# Changing an antibody against a Bacteroidota N-terminal domain-containing protein

Target sequence: MKKYDPERHRQRLSDLMAQSNKVAQLVKEGTFNTINEALIECIYKADGHNEFYSFNEWKKRGARVKKGSEAFCLWGQPIPRTVKRENGEEDEKDFFPMAYVFSNLQVVTEDTK

Starting antibody Fv: VH: QVQLQETGGGLVQPGGSMKISCVTSGFDFGDSFMSWVRQSPGKGLEWVAEIQSEFYDGTTYYAPSVKGRFTVSRDDSQNMVYLQMNNLRAEDTGIYYCAQLSLITFALDYWGQGTTVTVSS VL: DIVLTQTPLTLPVSPGQRATISCRASQSVLSKGYNSLNWYQQKPGQPPKLLVHAASNLASGVPARFSGSGSGTDFTLTIHPVEPEDFATYYCQQNRKLPITFGGGTKLEIK

Folding the sequences together gives this model.
Amino acid sequence: MKKYDPERHRQRLSDLMAQSNKVAQLVKEGTFNTINEALIECIYKADGHNEFYSFNEWKKRGARVKKGSEAFCLWGQPIPRTVKRENGEEDEKDFFPMAYVFSNLQVVTEDTK
Amino acid sequence: QVQLQETGGGLVQPGGSMKISCVTSGFDFGDSFMSWVRQSPGKGLEWVAEIQSEFYDGTTYYAPSVKGRFTVSRDDSQNMVYLQMNNLRAEDTGIYYCAQLSLITFALDYWGQGTTVTVSS
Amino acid sequence: DIVLTQTPLTLPVSPGQRATISCRASQSVLSKGYNSLNWYQQKPGQPPKLLVHAASNLASGVPARFSGSGSGTDFTLTIHPVEPEDFATYYCQQNRKLPITFGGGTKLEIK
Repeated sequence: MKKYDPERHRQRLSDLMAQSNKVAQLVKEGTFNTINEALIECIYKADGHNEFYSFNEWKKRGARVKKGSEAFCLWGQPIPRTVKRENGEEDEKDFFPMAYVFSNLQVVTEDTK
Repeated sequence: QVQLQETGGGLVQPGGSMKISCVTSGFDFGDSFMSWVRQSPGKGLEWVAEIQSEFYDGTTYYAPSVKGRFTVSRDDSQNMVYLQMNNLRAEDTGIYYCAQLSLITFALDYWGQGTTVTVSS
Repeated sequence: DIVLTQTPLTLPVSPGQRATISCRASQSVLSKGYNSLNWYQQKPGQPPKLLVHAASNLASGVPARFSGSGSGTDFTLTIHPVEPEDFATYYCQQNRKLPITFGGGTKLEIK
């Protein structure tokens, strides 16, 4: 896997937001349920890339991510942040970090026999 | 290279108004959340306002101490964030920083050098 | 509002020693496994600089002698060994609940 690079991470976030905007209408109209689903189905599935899982999920499935693979970006688990409404009631709003996934072409199956 | 620079500070009388600005470069401003944070010798660091990216509908939030008096806004075509401050009080005196709230760290990654606002008779 | 209380207010140490700075939150900043507690360093005449996010993750370019730990309401920033460039004021900050709040600061001073 590539060494952490702050400028590369910022570029990855910018790209993710731009790609998310391209598919946002499809989610709004109900063609896809989530931005992540639309990103996978409309943008990332290409050239044999068909399955996408995190590093740890591939490991649970008996596969290892190849050295030097560049991840695909998705939106991670929402982090709730509490805000106050005008009437003083509290409300939860979500903050979405990036999450990284790898395709079936970026992994090797480990010998688990 | 990331840069943030605040301008527009100065001396203003109580009850007055002032607009400060922050120009940015070196990052994709349109995708960023931006915050104003002020600092004074008596009160330390105090978060003032946040404006979110267009992807989050440009949503704004304010500290209780400034809500109703301050308005944060942005101009993505010029990479600028603004803070309109009305009905200023002595306790609004301080150094005003603009800062980028990162969706990666959930923290204030980059800060400007600050502009000083002094509210005094 | 979540109040962050830092101790000590002033911490005299000699270069080479260990510095330990505490931050206590009036309410838990933990939600769904995420601790929304960050640490900043500020030197005179400069803006704050991010050191640690999510309680324990070092920001890019921050030396390994800095570490953050804790969860929920009790958090610690540790510097070991302290270097001459580390004498500064340190702030904790929470982003669990608006308004975002900062601790009052801990000034790390040469002993």

The site on this N-terminal domain-containing protein spans a helical face (including H9, R10, L13 and M17) and strands carrying I79 to V83, E90, E92 and F95. Binder residues are marked heavy or light; all others are the target's. Numbering is sequential along each chain. All structures and binding effects are computed, and none has been tested experimentally.

The starting antibody is the first working design.

## Variant 1

Heavy D31 (CDR-H1) hydrogen-bonds to S14 and contacts M17; heavy F55 (CDR-H2) rests against S20. Do heavy D31->S and heavy F55->Y weaken or strengthen predicted binding?

Result: Neither; it is about steady, and the working design stays. The serine only grazes S14 and M17, while the tyrosine lies against M17. Heavy Q52 and heavy Y56 gain contact with F95, perhaps offsetting the lost hydrogen bond.

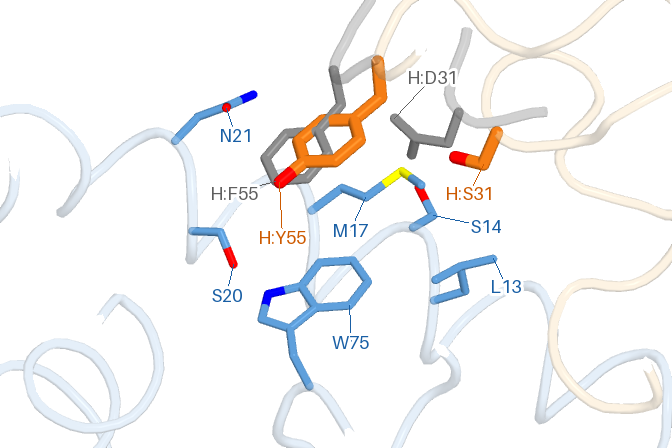
Heavy D31->S and heavy F55->Y near S14, M17 and S20, with old side chains gray, new ones orange and target residues blue. In every panel, a dashed line is a polar contact in that particular model; some don't hold up in repeat predictions, and the text doesn't count them.

## Variant 2

Heavy I104 (CDR-H3) sits against H9, R10 and M98; light S36 (CDR-L1) brushes I79. Would heavy I104->V with light S36->R tighten or loosen the modeled grip?

Result: Loosen it, so neither is kept. The valine makes no lasting contact, the arginine only skims I79 and P80, and light S31 leaves P80. Lost packing may explain this, but neither change is isolated.

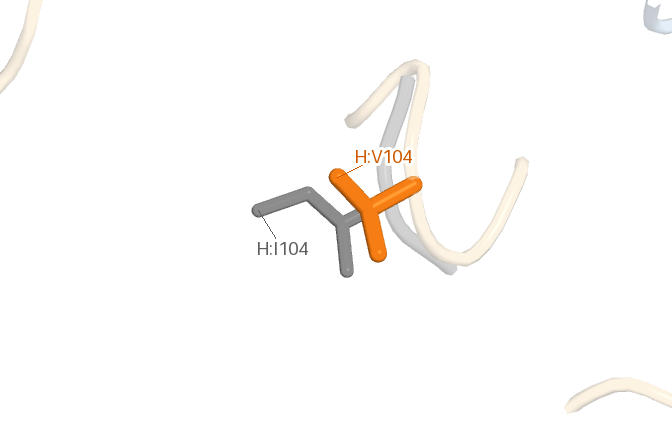
Heavy I104->V, with the old binder overlaid on the new pose and no target residue close enough to draw.

## Variant 3

Heavy F27 (CDR-H1) grazes R10, and heavy S53 (CDR-H2) grazes M17. Are heavy F27->Y and heavy S53->N expected to increase affinity?

Result: No; little change is expected, and both are dropped. The tyrosine has no stable contact, and the asparagine remains marginal to M17. Neither new polar group appears to find a partner.

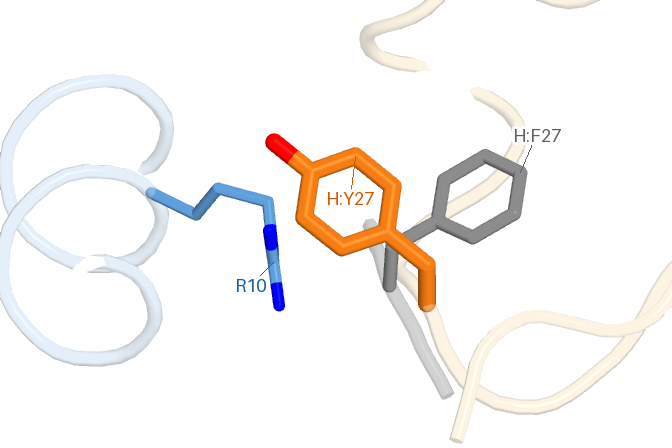
Heavy F27->Y beside R10.

## Variant 4

Light N95 (CDR-L3) hydrogen-bonds to R81. Does light N95->D weaken or strengthen predicted binding?

Result: Neither; it holds roughly level, and the working design stands. The aspartate forms a salt bridge with R81, while heavy L103 loses its packing against F95. The charge may add little because heavy E50 already pairs with R81.

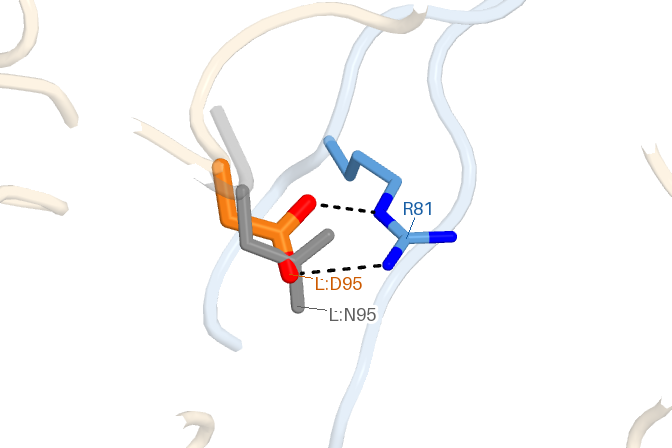
Light N95->D beside R81.

## Variant 5

Heavy F33 (CDR-H1) lies against F95. Would heavy F33->R tighten or loosen the modeled grip?

Result: Loosen it greatly, and the change is discarded. No reliable bound arrangement emerges. Arginine probably fails because it replaces an aromatic contact with positive charge near R81.

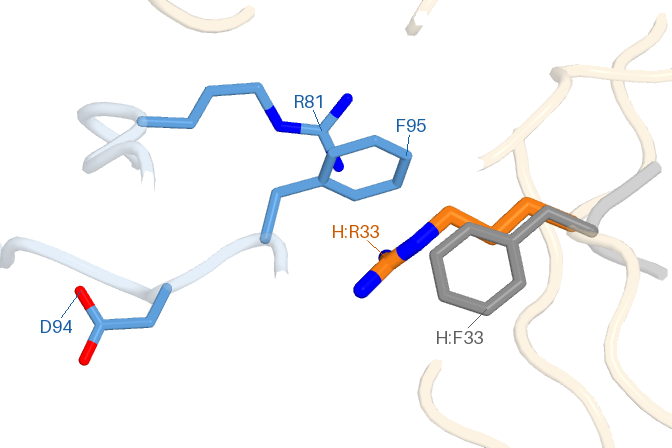
Heavy F33->R overlaid on the earlier pose, near R81, D94 and F95.

## Variant 6

Heavy F55 contacts S20, heavy I104 contacts H9, R10 and M98, and light N95 hydrogen-bonds to R81. Are heavy F55->Y, heavy I104->D and light N95->D together expected to increase affinity?

Result: Yes, an increase is expected, and this becomes the working design. The binder repositions: heavy Y55 meets M17 and W75, heavy D104 brushes H9, and light D95 pairs with R81. Heavy D28 trades its S14 hydrogen bond for a salt bridge to R10, and heavy D31 moves to L13. The new seating may suit the basic helix, though no single change can be credited.

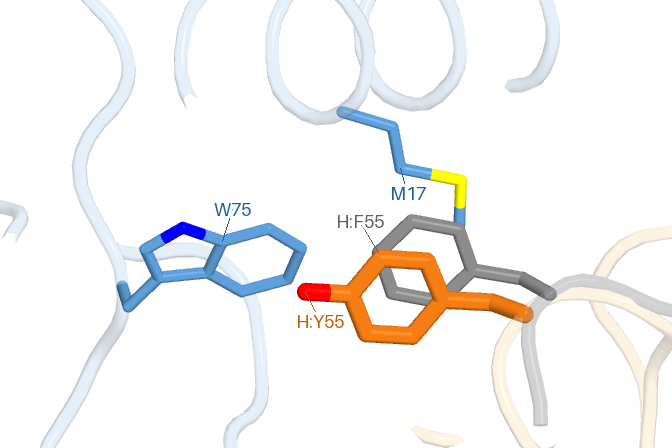
Heavy F55->Y near M17 and W75, with the old binder overlaid on the new pose.

## Variant 7

Light S31 (CDR-L1) rests on P80. Light L98 (CDR-L3) contacts R81 and V83 and bonds backbone to backbone with T82. Do light S31->H and light L98->I weaken or strengthen predicted binding?

Result: They weaken it sharply and are dropped. The complex cannot be placed with confidence. Histidine's bulk or isoleucine's branching near the backbone could disturb the fit along the strand.

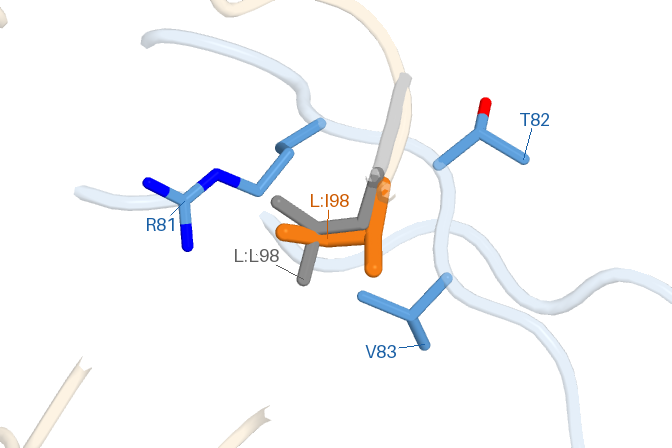
Light L98->I overlaid on the earlier pose, beside R81, T82 and V83.

## Variant 8

Heavy G30 (CDR-H1) skims R10; heavy D109 (CDR-H3) has no lasting target contact. Would heavy G30->Q with heavy D109->N tighten or loosen the modeled grip?

Result: Tighten it, and both join the working design. The glutamine hydrogen-bonds to R10, the asparagine stays clear of the target, and heavy Y55 leaves W75. The new bond is a plausible cause, but removing the charge could also matter.

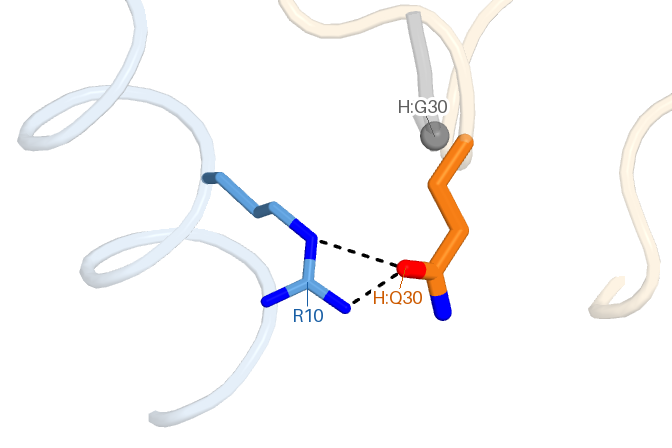
Heavy G30->Q beside R10.

## Variant 9

Heavy D28 (CDR-H1) now hydrogen-bonds to Y4 and H9 and contacts R10. Heavy L103 (CDR-H3) grazes I79, F95 and P97, while light L98 holds R81 to V83. Are heavy D28->M, heavy L103->P and light L98->I expected to increase affinity?

Result: No; a large decrease is expected, and none is kept. In a shifted pose, the methionine loses hold of the target, the proline just reaches P97, and the isoleucine preserves leucine's contacts. Losing the aspartate's polar network is a likely contributor, although proline may also distort its loop.

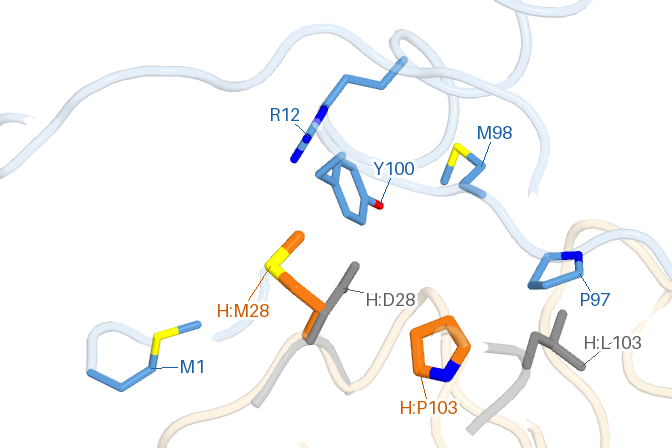
Heavy D28->M and heavy L103->P with M1, R12, P97, M98 and Y100, the old binder overlaid on the new pose.

## Variant 10

Heavy D31 now lies against L13. Does heavy D31->S alone weaken or strengthen predicted binding?

Result: It strengthens it and enters the working design. The serine lightly touches H9, R10 and L13, while heavy Q30 settles against R10 and heavy Y55 against L13. Removing a charge beside leucine probably helps. In variant 1 the aspartate had an S14 hydrogen bond to lose, which may explain the difference.

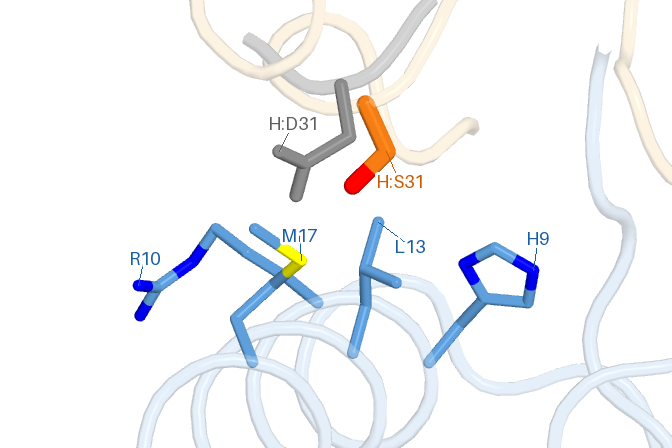
Heavy D31->S near H9, R10, L13 and M17.

## Variant 11

Heavy G26 (CDR-H1) brushes Y4 and P6; light S31 rests on P80. Would heavy G26->F with light S31->W tighten or loosen the modeled grip?

Result: Loosen it greatly, so both are dropped. The phenylalanine remains peripheral. The tryptophan contacts P80 and hydrogen-bonds to E92, but light K32 loses P80 and its salt bridge to D94. Crowding would fit variant 7 too, though neither isolates light S31.

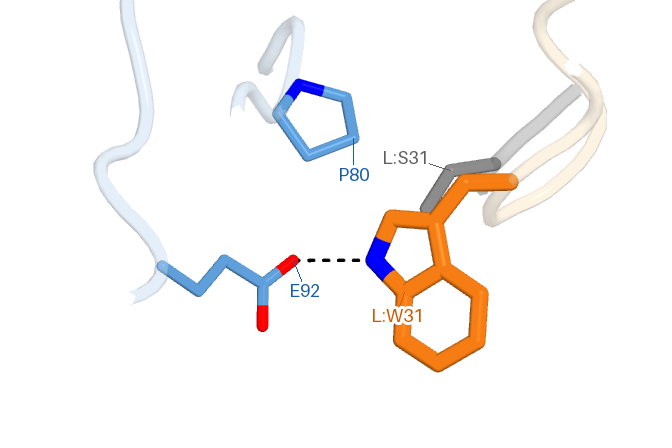
Light S31->W beside P80 and E92.

## Variant 12

Light R96 (CDR-L3) hydrogen-bonds to T82 and forms a salt bridge with E92. Is light R96->Y expected to increase affinity?

Result: No; a steep decrease is expected, and arginine stays. The tyrosine keeps the T82 bonds, contacts P80 and hydrogen-bonds to E92. Light K32 leaves P80, and heavy Y56 loses its bond to the F96 backbone. A neutral hydroxyl seems a poor substitute for positive charge here.

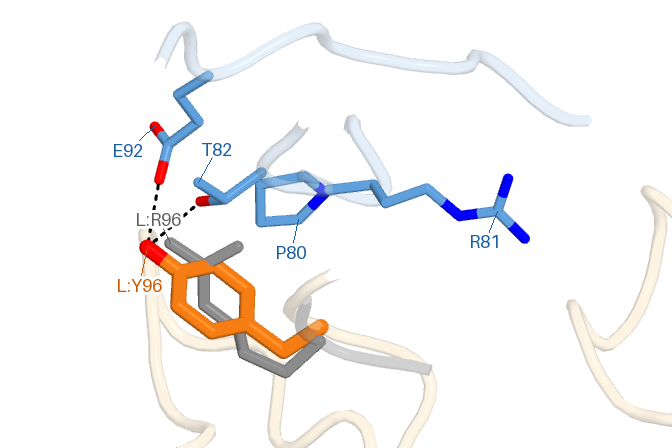
Light R96->Y near P80, R81, T82 and E92.

## Variant 13

Light S36 now grazes P80. Does light S36->W weaken or strengthen predicted binding?

Result: It weakens it severely and is discarded. No dependable pose is found. There may be too little room for a large side chain, consistent with arginine in variant 2.

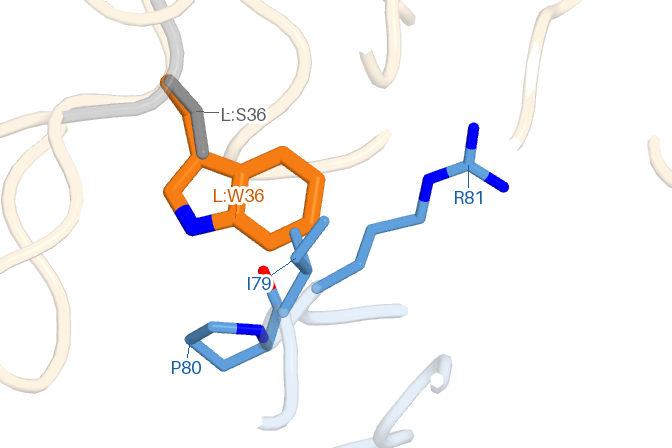
Light S36->W overlaid on the earlier pose, near I79, P80 and R81.

## Variant 14

Heavy L103 lightly touches I79 and F95 to P97. Would heavy L103->V tighten or loosen the modeled grip?

Result: Neither, likely, and leucine stays. The valine bonds backbone to backbone with M98, and heavy D104 hydrogen-bonds to Y100, but heavy Y56 loses its F96 bond. These effects may cancel.

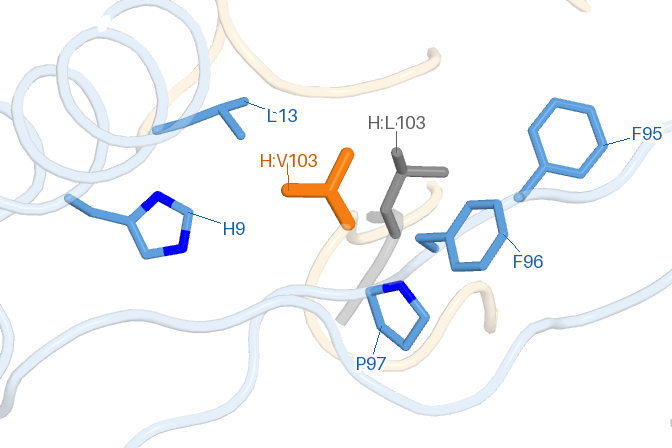
Heavy L103->V near H9, L13, F95, F96 and P97.

## The final design

Variant 10 is the best overall, with far stronger predicted binding than the start and a confidently modeled interface. It carries heavy G30->Q, heavy D31->S, heavy F55->Y, heavy I104->D, heavy D109->N and light N95->D.

Final sequence: VH: QVQLQETGGGLVQPGGSMKISCVTSGFDFQSSFMSWVRQSPGKGLEWVAEIQSEYYDGTTYYAPSVKGRFTVSRDDSQNMVYLQMNNLRAEDTGIYYCAQLSLDTFALNYWGQGTTVTVSS VL: DIVLTQTPLTLPVSPGQRATISCRASQSVLSKGYNSLNWYQQKPGQPPKLLVHAASNLASGVPARFSGSGSGTDFTLTIHPVEPEDFATYYCQQDRKLPITFGGGTKLEIK

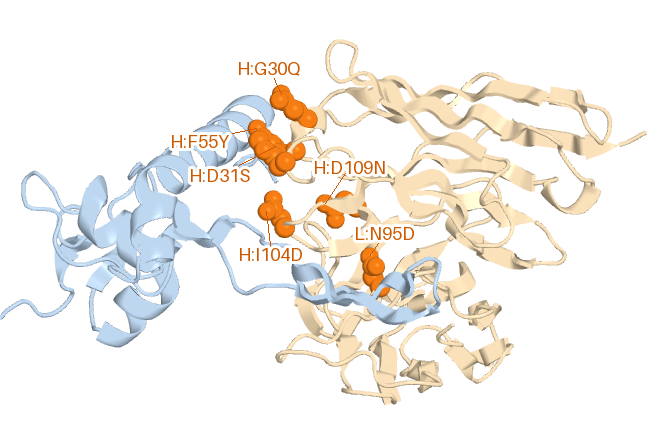
The final complex, target pale blue and binder pale orange, with side chains that differ from the start as orange spheres.

## What this target wants

At H9 and R10, the predictions favor acidic or polar partners: heavy D28, heavy Q30 and heavy D104. Beside L13 and M17, they favor small, neutral heavy S31 and aromatic heavy Y55. F95 is covered by the rings of heavy F33, heavy Y56 and heavy F106.

Along the strands, the favored design matches charges. Heavy E50 and light D95 meet R81, although asparagine does about as well as the latter in the starting design. Light R96, light K97 and light K32 meet E92, E90 and D94 respectively. The backbones of light R96 and light L98 pair with T82.

The predictions argue against arginine replacing heavy F33, tyrosine replacing light R96 and bulk at light S36. Enlarging light S31 and replacing heavy D28 or light L98 also look risky, though that evidence comes only from combined changes.